The starting design was an antibody Fv set against a metalloregulator of the ArsR/SmtB transcription factor family from Hyphomicrobiales. All structures and outcomes described here are computed predictions, plausible but unverified by experiment.

Target sequence: MQMIFEALSSPVRRKILAYVAHHEMNAGDIAARFDMSKPSISQHLQLLEHAGLVASEKRGKFVYYKQVPDTLASTLTGFVQDVCPIGGPIRRESAELARKAKAGEADKPAE

Starting design: VH: QVQLVETGGGLVQPGGSLRLSCEASEITFSNHPLTWVRQAPGKGLEWVSLIFPDGLARLSDSLKGRFTVSRDNSKNTMNLEMNSLRAGDTAVYYCARGISLSGSYLDVWGQGTTVTVSS VL: AIQLTQSPSSLSASVGDRVTITCQATHDVEHDVNWYQQKPGKAPKLLIYDADDLHTGVPSRFSGSGFGTTFTFTISSLQPEDIATYFCHQYYYKDPIFGPGTKVEIK

Here is the predicted structure of the unmutated complex.
Amino acid sequence: MQMIFEALSSPVRRKILAYVAHHEMNAGDIAARFDMSKPSISQHLQLLEHAGLVASEKRGKFVYYKQVPDTLASTLTGFVQDVCPIGGPIRRESAELARKAKAGEADKPAE
Amino acid sequence: QVQLVETGGGLVQPGGSLRLSCEASEITFSNHPLTWVRQAPGKGLEWVSLIFPDGLARLSDSLKGRFTVSRDNSKNTMNLEMNSLRAGDTAVYYCARGISLSGSYLDVWGQGTTVTVSS
Amino acid sequence: AIQLTQSPSSLSASVGDRVTITCQATHDVEHDVNWYQQKPGKAPKLLIYDADDLHTGVPSRFSGSGFGTTFTFTISSLQPEDIATYFCHQYYYKDPIFGPGTKVEIK
């Protein structure tokens, strides 16, 4: 999860993800859409691949990249479920502690 | 068969403006990168601009600020707006269609339109 | 900025001769070189893409090779209709450029 959030911190990498969301592209195809060199785009693609957000495949002379299905959605959904007040396990523990405090229980068993 | 036709060339004075148009008869034009390439008399080929299907444009660094490229996918057209024209802009201007997502393979070319900048 | 040179700048050869043109890049461009033919008074025509791939409908006497910084274009048996200027073209960097061209004539 840390690596995915670090990968998403770059506007360039977020735009790359949009370009390869529905269609694979090689590094040259992607670089043509940025004011950047092919080697610079390849560095961003390596970071995205290490984070599991894109996959690569060599076809002939070129390496093609596409977004890994569901990785982004599952990671972000899991994060929201863990920290959103609506109903994650951590939030349930927090609510339980608040319920005990409201009921006037001032101490807890030492364990 | 894809045919590209450039129009809008002509004689213009230095400092003047022209609008070139490229029209295609082929519907796949809307899914291709499109390019302007120019050739001064007796000289080689010079890349001018590239425009992607979504409207993202790239221009040669030396022409930024004077030239603008646009496209209308519904009309199967690309345009080149040329401002502050100089003698060095005298050339035949070709439009070309790219067949790769990067526009790197120019597979269909028009016959060109001549722009002459002289006083 | 990347620069392309072509060698020779012009040549004359007889019908049936083997003709070789070299394109030199100042920076590594991998396979990202095309070759275009321009006959007098005509628009350019794509012959070779990705260094060595023949475009559809191009005669087999045309070929290309190379990787990195040095690229070669060959006409195995020159024909009268091959009188033209030949341009290499790199598309590795963001601003694609053409080589200066090689003019091929018949003796």
């Amino acid at each position: 999860m840390q690596m995915i959030f670090e990968a998403l911190s770059s506007p360039v990498r977020r735009k790359i993800l949009a370009y390869v969301a529905h269609h694979e592209m090689n590094a040259g195809d992607i670089a043509a859409r940025f004011d950047m060199s092919k080697p610079s785009i390849s560095q961003h693609l390596q970071l995205l691949e290490h984070a599991g957000l894109v996959a690569s495949e060599k076809r002939g002379k070129f390496v093609y990249y596409k977004q890994v299905p569901d990785t982004l959605a599952s990671t972000l959904t899991g994060f929201v479920q863990d920290v959103c007040p609506i109903g994650g396990p951590i939030r349930r523990e927090s609510a339980e502690l608040a319920r005990k405090a409201k009921a006037g229980e001032a101490d807890k068993p030492a364990e | 068969q894809v045919q590209l036709v450039e129009t809008g060339g002509g004689l213009v004075q230095p400092g003047g403006s022209l609008r070139l148009s490229c029209e295609a008869s082929e519907i796949t034009f809307s899914n291709h990168p499109l390019t302007w390439v120019r050739q001064a008399p007796g000289k080689g080929l010079e890349w001018v601009s590239l425009i992607f299907p979504d409207g993202l444009a790239r221009l040669s660094d030396s022409l930024k600020g004077r030239f603008t490229v646009s496209r209308d996918n519904s009309k199967n057209t690309m345009n080149l707006e040329m401002n502050s024209l100089r003698a060095g802009d005298t050339a035949v201007y070709y439009c070309a269609r790219g067949i790769s997502l990067s526009g790197s393979y120019l597979d269909v070319w028009g016959q060109g339109t001549t722009v002459t900048v002289s006083s | 900025a990347i620069q392309l040179t072509q060698s020779p700048s012009s040549l004359s050869a007889s019908v049936g001769d083997r003709v070789t043109i070299t394109c030199q890049a100042t920076h590594d461009v991998e396979h990202d070189v095309n070759w275009y033919q321009q006959k007098p008074g005509k628009a350019p025509k794509l012959l070779i893409y990705d260094a060595d791939d023949l475009h559809t409908g191009v005669p087999s006497r045309f070929s290309g090779s190379g990787f990195g910084t040095t690229f070669t274009f060959t006409i195995s048996s020159l024909q009268p209709e091959d009188i033209a200027t030949y341009f290499c073209h790199q598309y590795y960097y963001k601003d694609p450029i053409f080589g200066p061209g090689t003019k091929v004539e018949i003796k």

The prefixes H: and L: mark the antibody's heavy and light chains, and unprefixed residues belong to the target. Numbering is sequential along each chain.

The heavy chain lay against the target helix carrying Asp29, Ala32 and Arg33, touching it through H:Phe52, H:Leu56, H:Arg58, H:Leu101 and H:Ser102. CDR-L3 reached the following loop and helix, with L:Lys94 at Asp35 and L:Tyr92 against Lys38 and Pro39. Acidic light-chain residues met two target lysines: L:Glu30 and L:Asp32 paired with Lys38, and L:Asp52 and L:Asp53 with Lys61.

The first variant carried H:Asn31→Lys in CDR-H1, for which the model's output was essentially unaltered binding. Neither side chain made steady contact with the target, so the added charge presumably had no partner. The starting design was retained.

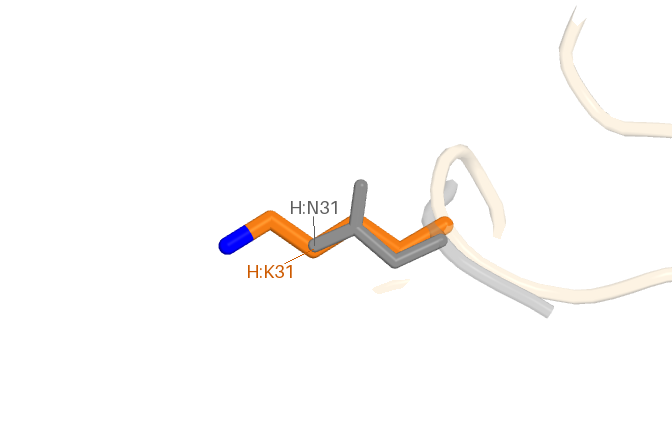
The site of H:Asn31→Lys, with the old side chain gray and the new one orange; target residues, blue in the close-ups, are too distant to appear here. The close-ups each come from a single predicted structure, whose polar contacts are dashed; the description keeps to bonds found in a majority of the models.

The next variant combined H:Ser104→Ala in CDR-H3 with L:Tyr92→Ser and L:Tyr93→Ile in CDR-L3. In silico, its affinity improved over the starting design. L:Tyr92 had rested against Lys38 and Pro39, whereas the serine formed a main-chain hydrogen bond with the backbone of Lys38. L:Ile93 lay against Ser37 and Pro39, where its predecessor had no steady contact, and L:Lys94 gained a backbone hydrogen bond to Ser37. H:104 remained off the interface.

Removing bulk may have let CDR-L3 settle closer to the target, although it also brought L:Asp95 near the like-charged Asp35. No single mutation could be credited, and all three were carried forward.

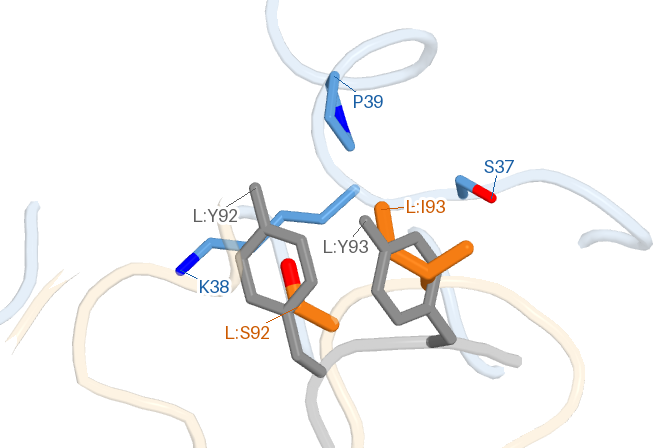
L:Tyr92→Ser and L:Tyr93→Ile beside target Ser37, Lys38 and Pro39.

With H:Phe52→Tyr and H:Arg58→Tyr in CDR-H2 and H:Ser102→Ala in CDR-H3, the antibody seemed, by prediction, to bind far less strongly than the best design so far. Previously, H:Phe52 had covered Ala32 and Arg33, H:Arg58 had hydrogen-bonded to the backbone of Arg33 and Phe34, and H:Ser102 had made a backbone hydrogen bond to Asp29. The model could not place the variant reliably, leaving its contacts unknown and the individual effects unresolved. All three mutations were discarded.

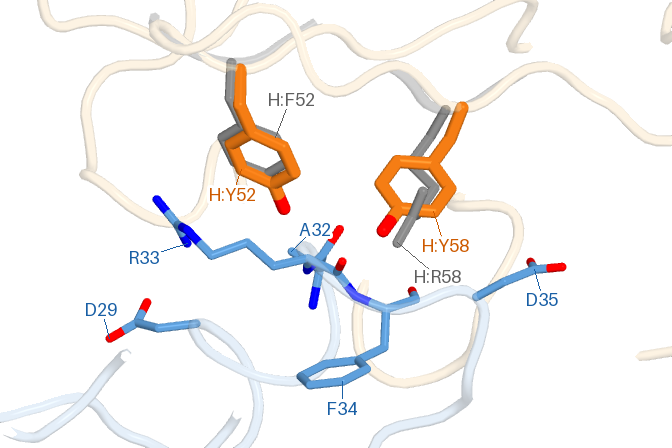
H:Arg58→Tyr and H:Phe52→Tyr laid onto the earlier design's pose, near target Asp29 and Ala32 to Asp35.

In the H:Arg58→Gly variant, predicted engagement of the target waned sharply, and no dependable pose emerged. Besides its hydrogen bonds, the arginine had lain along Phe34 and Asp35. Its long, positive side chain is well suited to reaching backbone carbonyls where a helix ends, and glycine offers neither the reach nor the side-chain donors. Arginine was kept.

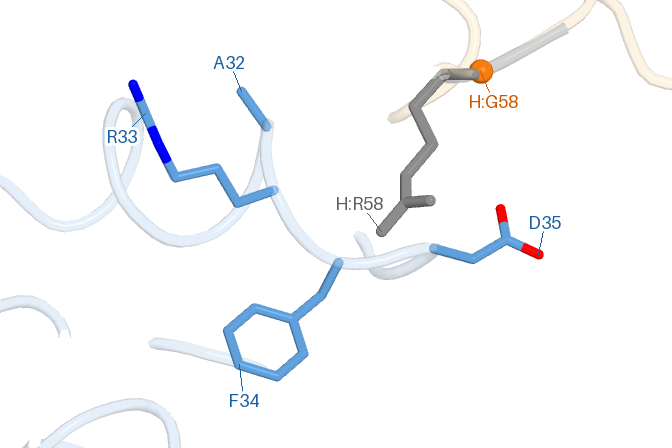
H:Arg58→Gly laid onto the earlier design's pose, beside target Ala32, Arg33, Phe34 and Asp35.

According to the structural model, H:Ser102→Arg decreased binding. In place of the serine's backbone hydrogen bond, the arginine formed a salt bridge with Asp29 and touched Gly28 and Ala32. However, it also approached the positive Lys38, and the hydrogen bond between L:Ser92 and Lys38 disappeared, as did a salt bridge from framework H:Lys64 to Asp35. Repulsion and displacement probably outweighed the new ion pair, and the serine stayed.

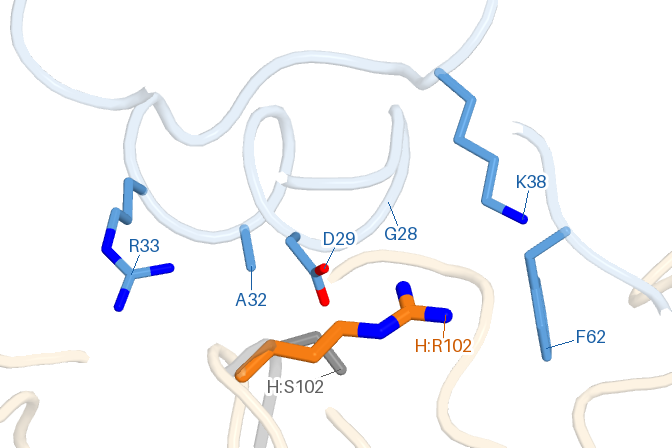
H:Ser102→Arg among target Gly28, Asp29, Ala32, Arg33, Lys38 and Phe62.

For L:His31→Tyr in CDR-L1, the model returned improved binding. Both rings lay against Lys61, so the contacts alone did not explain the gain. Tyrosine may have covered the lysine's aliphatic stem more fully while still presenting a polar tip. This variant became the best design so far.

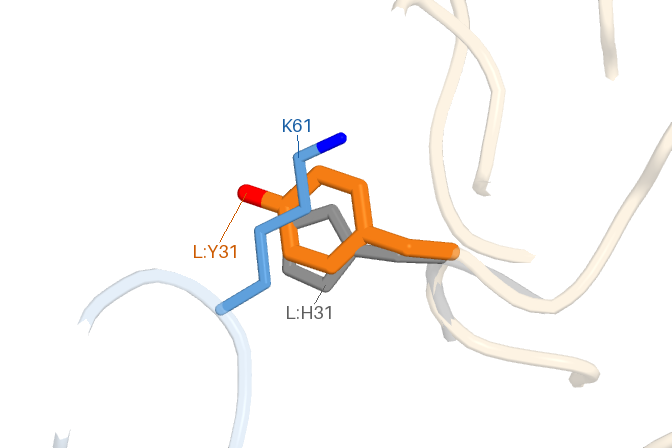
L:His31→Tyr next to target Lys61.

The following variant joined H:Leu101→Tyr in CDR-H3 to L:Ile93→Tyr and L:Lys94→Arg in CDR-L3. Its computed affinity declined steeply relative to the best design so far. H:Leu101 had touched Met25 and Asp29 and made a backbone hydrogen bond to Arg33, while L:Ile93 and L:Lys94 together had spanned Asp35 to Ser37 and Pro39. Each replacement was bulkier, but without a trustworthy pose the loss could not be traced to any one of them. None was retained.

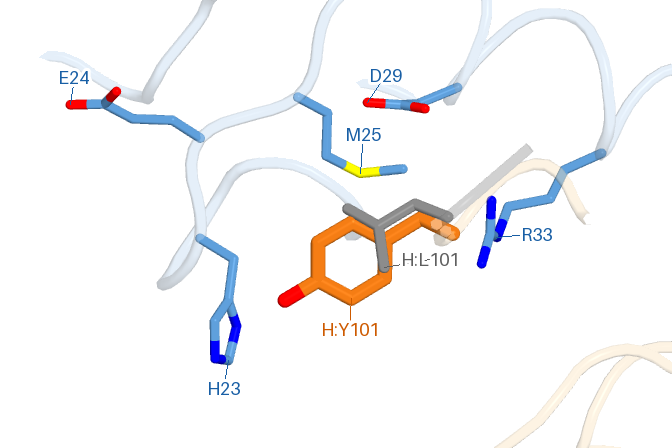
H:Leu101→Tyr near target His23, Glu24, Met25, Asp29 and Arg33.

The L:Val33→Leu variant appeared in the model to bind about as strongly as the best design so far. Neither residue at this CDR-L1 position touched the target steadily, and the extra carbon was apparently accommodated. Valine remained.

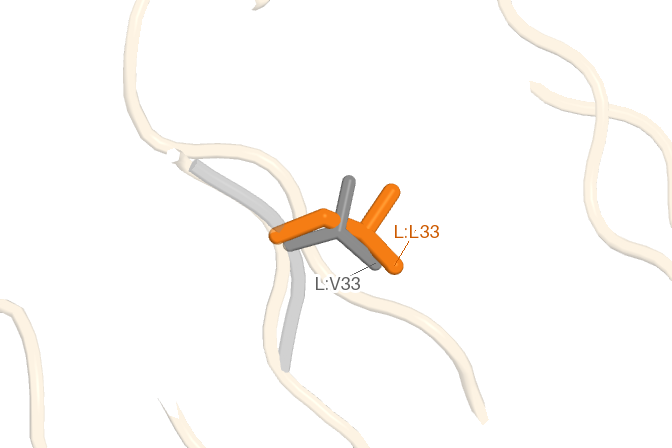
The site of L:Val33→Leu, with no target residue close enough to be drawn.

When L:Ile93→Tyr was made alone, modelled engagement persisted essentially unchanged. Like isoleucine, tyrosine lay against Ser37 and Pro39, although L:Lys94 lost its contact with Met36 and its hydrogen bond to Ser37. This reversion suggested that isoleucine was not essential to the earlier three-mutation gain, and that tyrosine here did not by itself explain the loss in the later triple variant. Isoleucine was left in place.

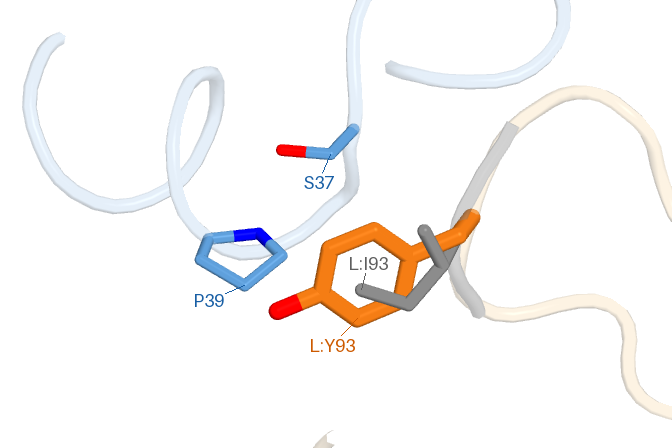
L:Ile93→Tyr against target Ser37 and Pro39.

The structural model indicated that L:Tyr31→Phe decreased binding. Phenylalanine still touched Lys61, and the contacts gave no explanation. Since the two side chains differ only by a hydroxyl, that group probably contributed, perhaps by suiting the charged surroundings. With histidine also predicted to be weaker, the position seemed to favor a large ring with a polar end, and tyrosine was kept.

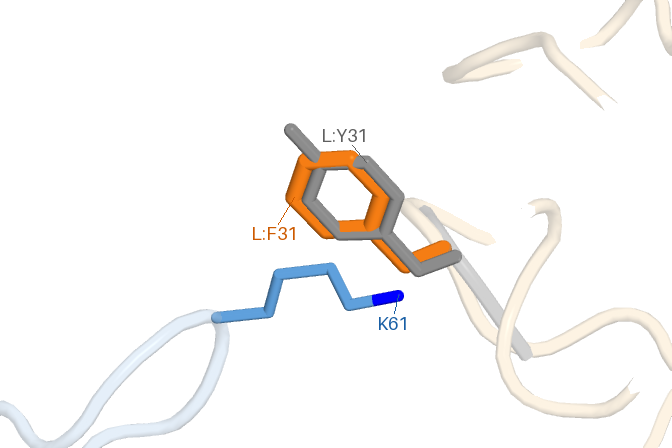
L:Tyr31→Phe next to target Lys61.

The model's output for H:Phe52→Trp was severely impaired binding. Phenylalanine had fitted against Ala32 and Arg33, but the tryptophan variant could not be positioned with any certainty. The larger indole may have been too bulky for this close approach to the helix, and it was rejected.

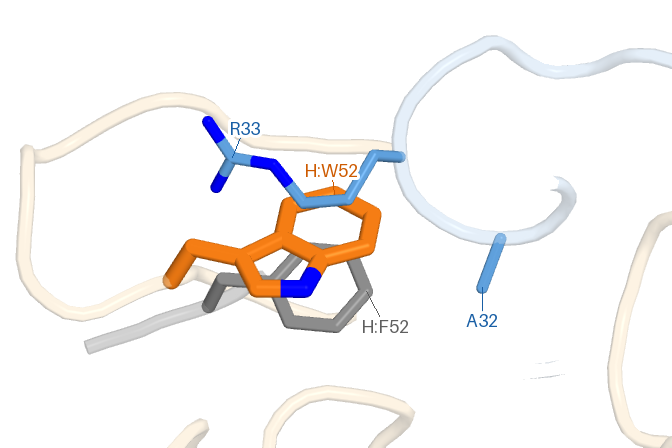
H:Phe52→Trp beside target Ala32 and Arg33.

In silico, the affinity of the H:Leu106→Ala variant was on par with the best design so far. This CDR-H3 position had no steady target contact before or after. Elsewhere, the H:Arg58 hydrogen bond to Phe34 and the H:Lys64 salt bridge to Asp35 were lost, along with an unfavorable approach of H:Asp61 to Asp35. These changes were either minor or mutually offsetting, and leucine was retained.

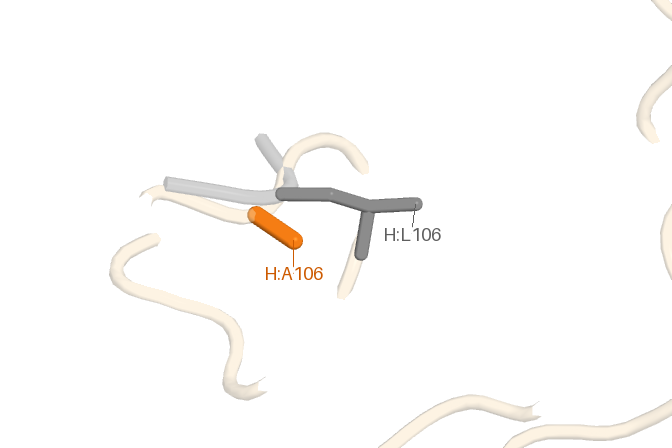
H:Leu106→Ala with the old binder laid onto the new pose and no target residue near enough to be drawn.

With L:Lys94→Arg alone, the antibody was predicted to bind much less strongly than the best design so far. Arginine kept the salt bridge with Asp35 but lost the lysine's packing against Asp35 and Met36 and its backbone hydrogen bond to Ser37. H:Arg58 also lost its hydrogen bond to Arg33 and its packing with Phe34. The broad guanidinium group may have disturbed both chains' fit around this loop, so conserving charge was evidently insufficient. This mutation could have accounted for the loss in the triple variant containing it, leaving the effect of H:Leu101→Tyr unknown. Lysine stayed.

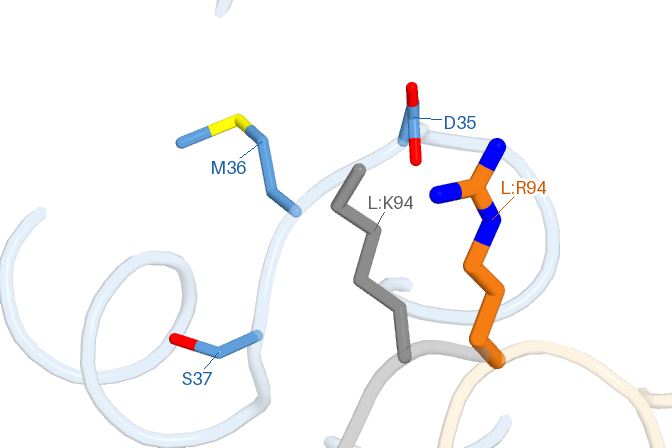
L:Lys94→Arg beside target Asp35, Met36 and Ser37.

Computed engagement by the L:Ser92→Gly variant fell markedly. The main-chain hydrogen bond to Lys38 gave way to a glancing contact, L:Ile93 left Ser37, and H:Lys64 parted from Asp35. Glycine has the same backbone bonding groups as serine, so its greater flexibility may have stopped the loop from holding them in position. Serine was kept.

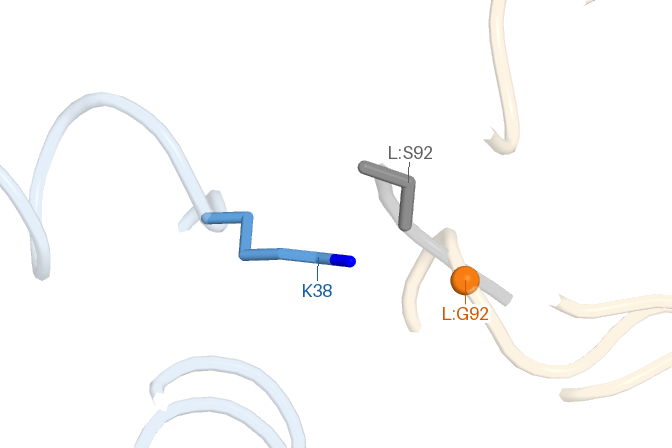
L:Ser92→Gly next to target Lys38.

According to the structural model, H:Tyr105→Ile in CDR-H3 increased binding. Neither residue made steady contact with the target, so any explanation had to be indirect, such as an effect on the loop that presents H:Leu101 and H:Ser102. The mutation was carried forward.

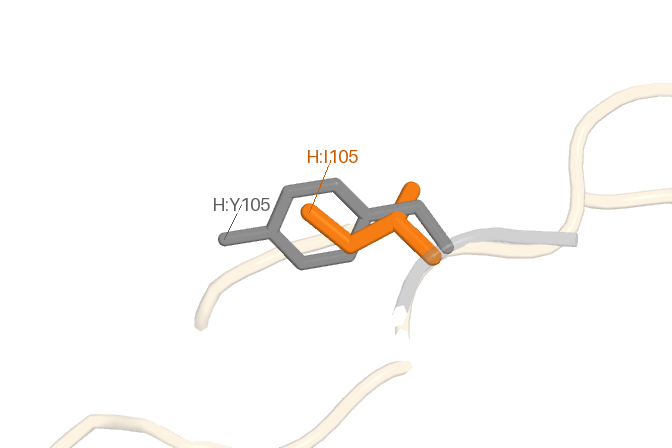
The site of H:Tyr105→Ile, with no target residue close enough to be drawn.

For H:Phe52→Gly, the model reported greatly impaired binding. Contact with Ala32 and Arg33 vanished at this position, H:Arg58 lost its hold on Phe34, and H:Leu101 lost its hydrogen bond to Arg33. A new salt bridge between H:Asp54 and Arg33 and a contact between L:Lys94 and Ser37 did not compensate. Together with the tryptophan result, this suggested a site fitted to a ring of phenylalanine's size, and the mutation was discarded.

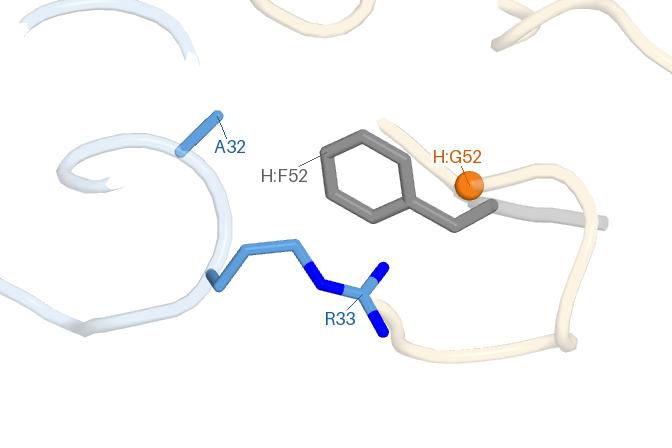
H:Phe52→Gly beside target Ala32 and Arg33.

The best design overall therefore carried H:Ser104→Ala, H:Tyr105→Ile, L:His31→Tyr, L:Tyr92→Ser and L:Tyr93→Ile. It had a confidently modelled interface and was predicted to bind far better than the starting design.

Final design: VH: QVQLVETGGGLVQPGGSLRLSCEASEITFSNHPLTWVRQAPGKGLEWVSLIFPDGLARLSDSLKGRFTVSRDNSKNTMNLEMNSLRAGDTAVYYCARGISLSGAILDVWGQGTTVTVSS VL: AIQLTQSPSSLSASVGDRVTITCQATHDVEYDVNWYQQKPGKAPKLLIYDADDLHTGVPSRFSGSGFGTTFTFTISSLQPEDIATYFCHQYSIKDPIFGPGTKVEIK

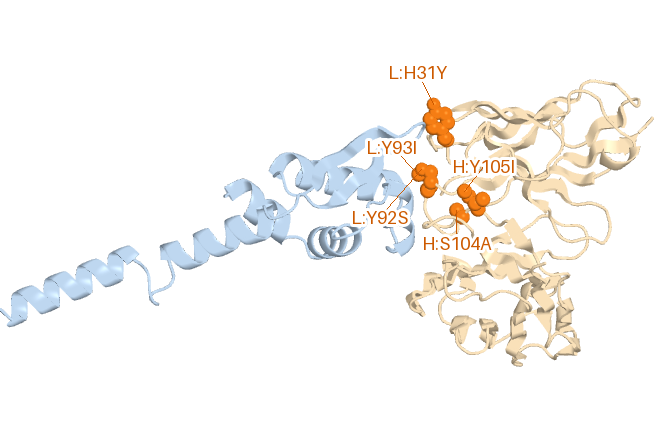
The final complex, with the target pale blue, the binder pale orange and the side chains that differ from the start shown as orange spheres.

Taken together, the predictions favored a close fit along the target from Ala32 to Pro39. This called for phenylalanine at H:52 over Ala32 and Arg33, arginine at H:58 to reach the target backbone, lysine at L:94 beside Asp35, and serine at L:92 to support main-chain pairing with Lys38. Tyrosine was preferred at L:31 against Lys61, and serine over arginine at H:102 near Asp29. L:93 accepted either isoleucine or tyrosine, while isoleucine was favored at H:105 despite lying off the interface. The acidic residues facing Lys38 and Lys61 kept their salt bridges but were never varied. The predictions argued against glycine at H:52, H:58 or L:92, against larger side chains such as tryptophan at H:52 or arginine at L:94, and against added positive charge near Lys38, even when it brought a new salt bridge.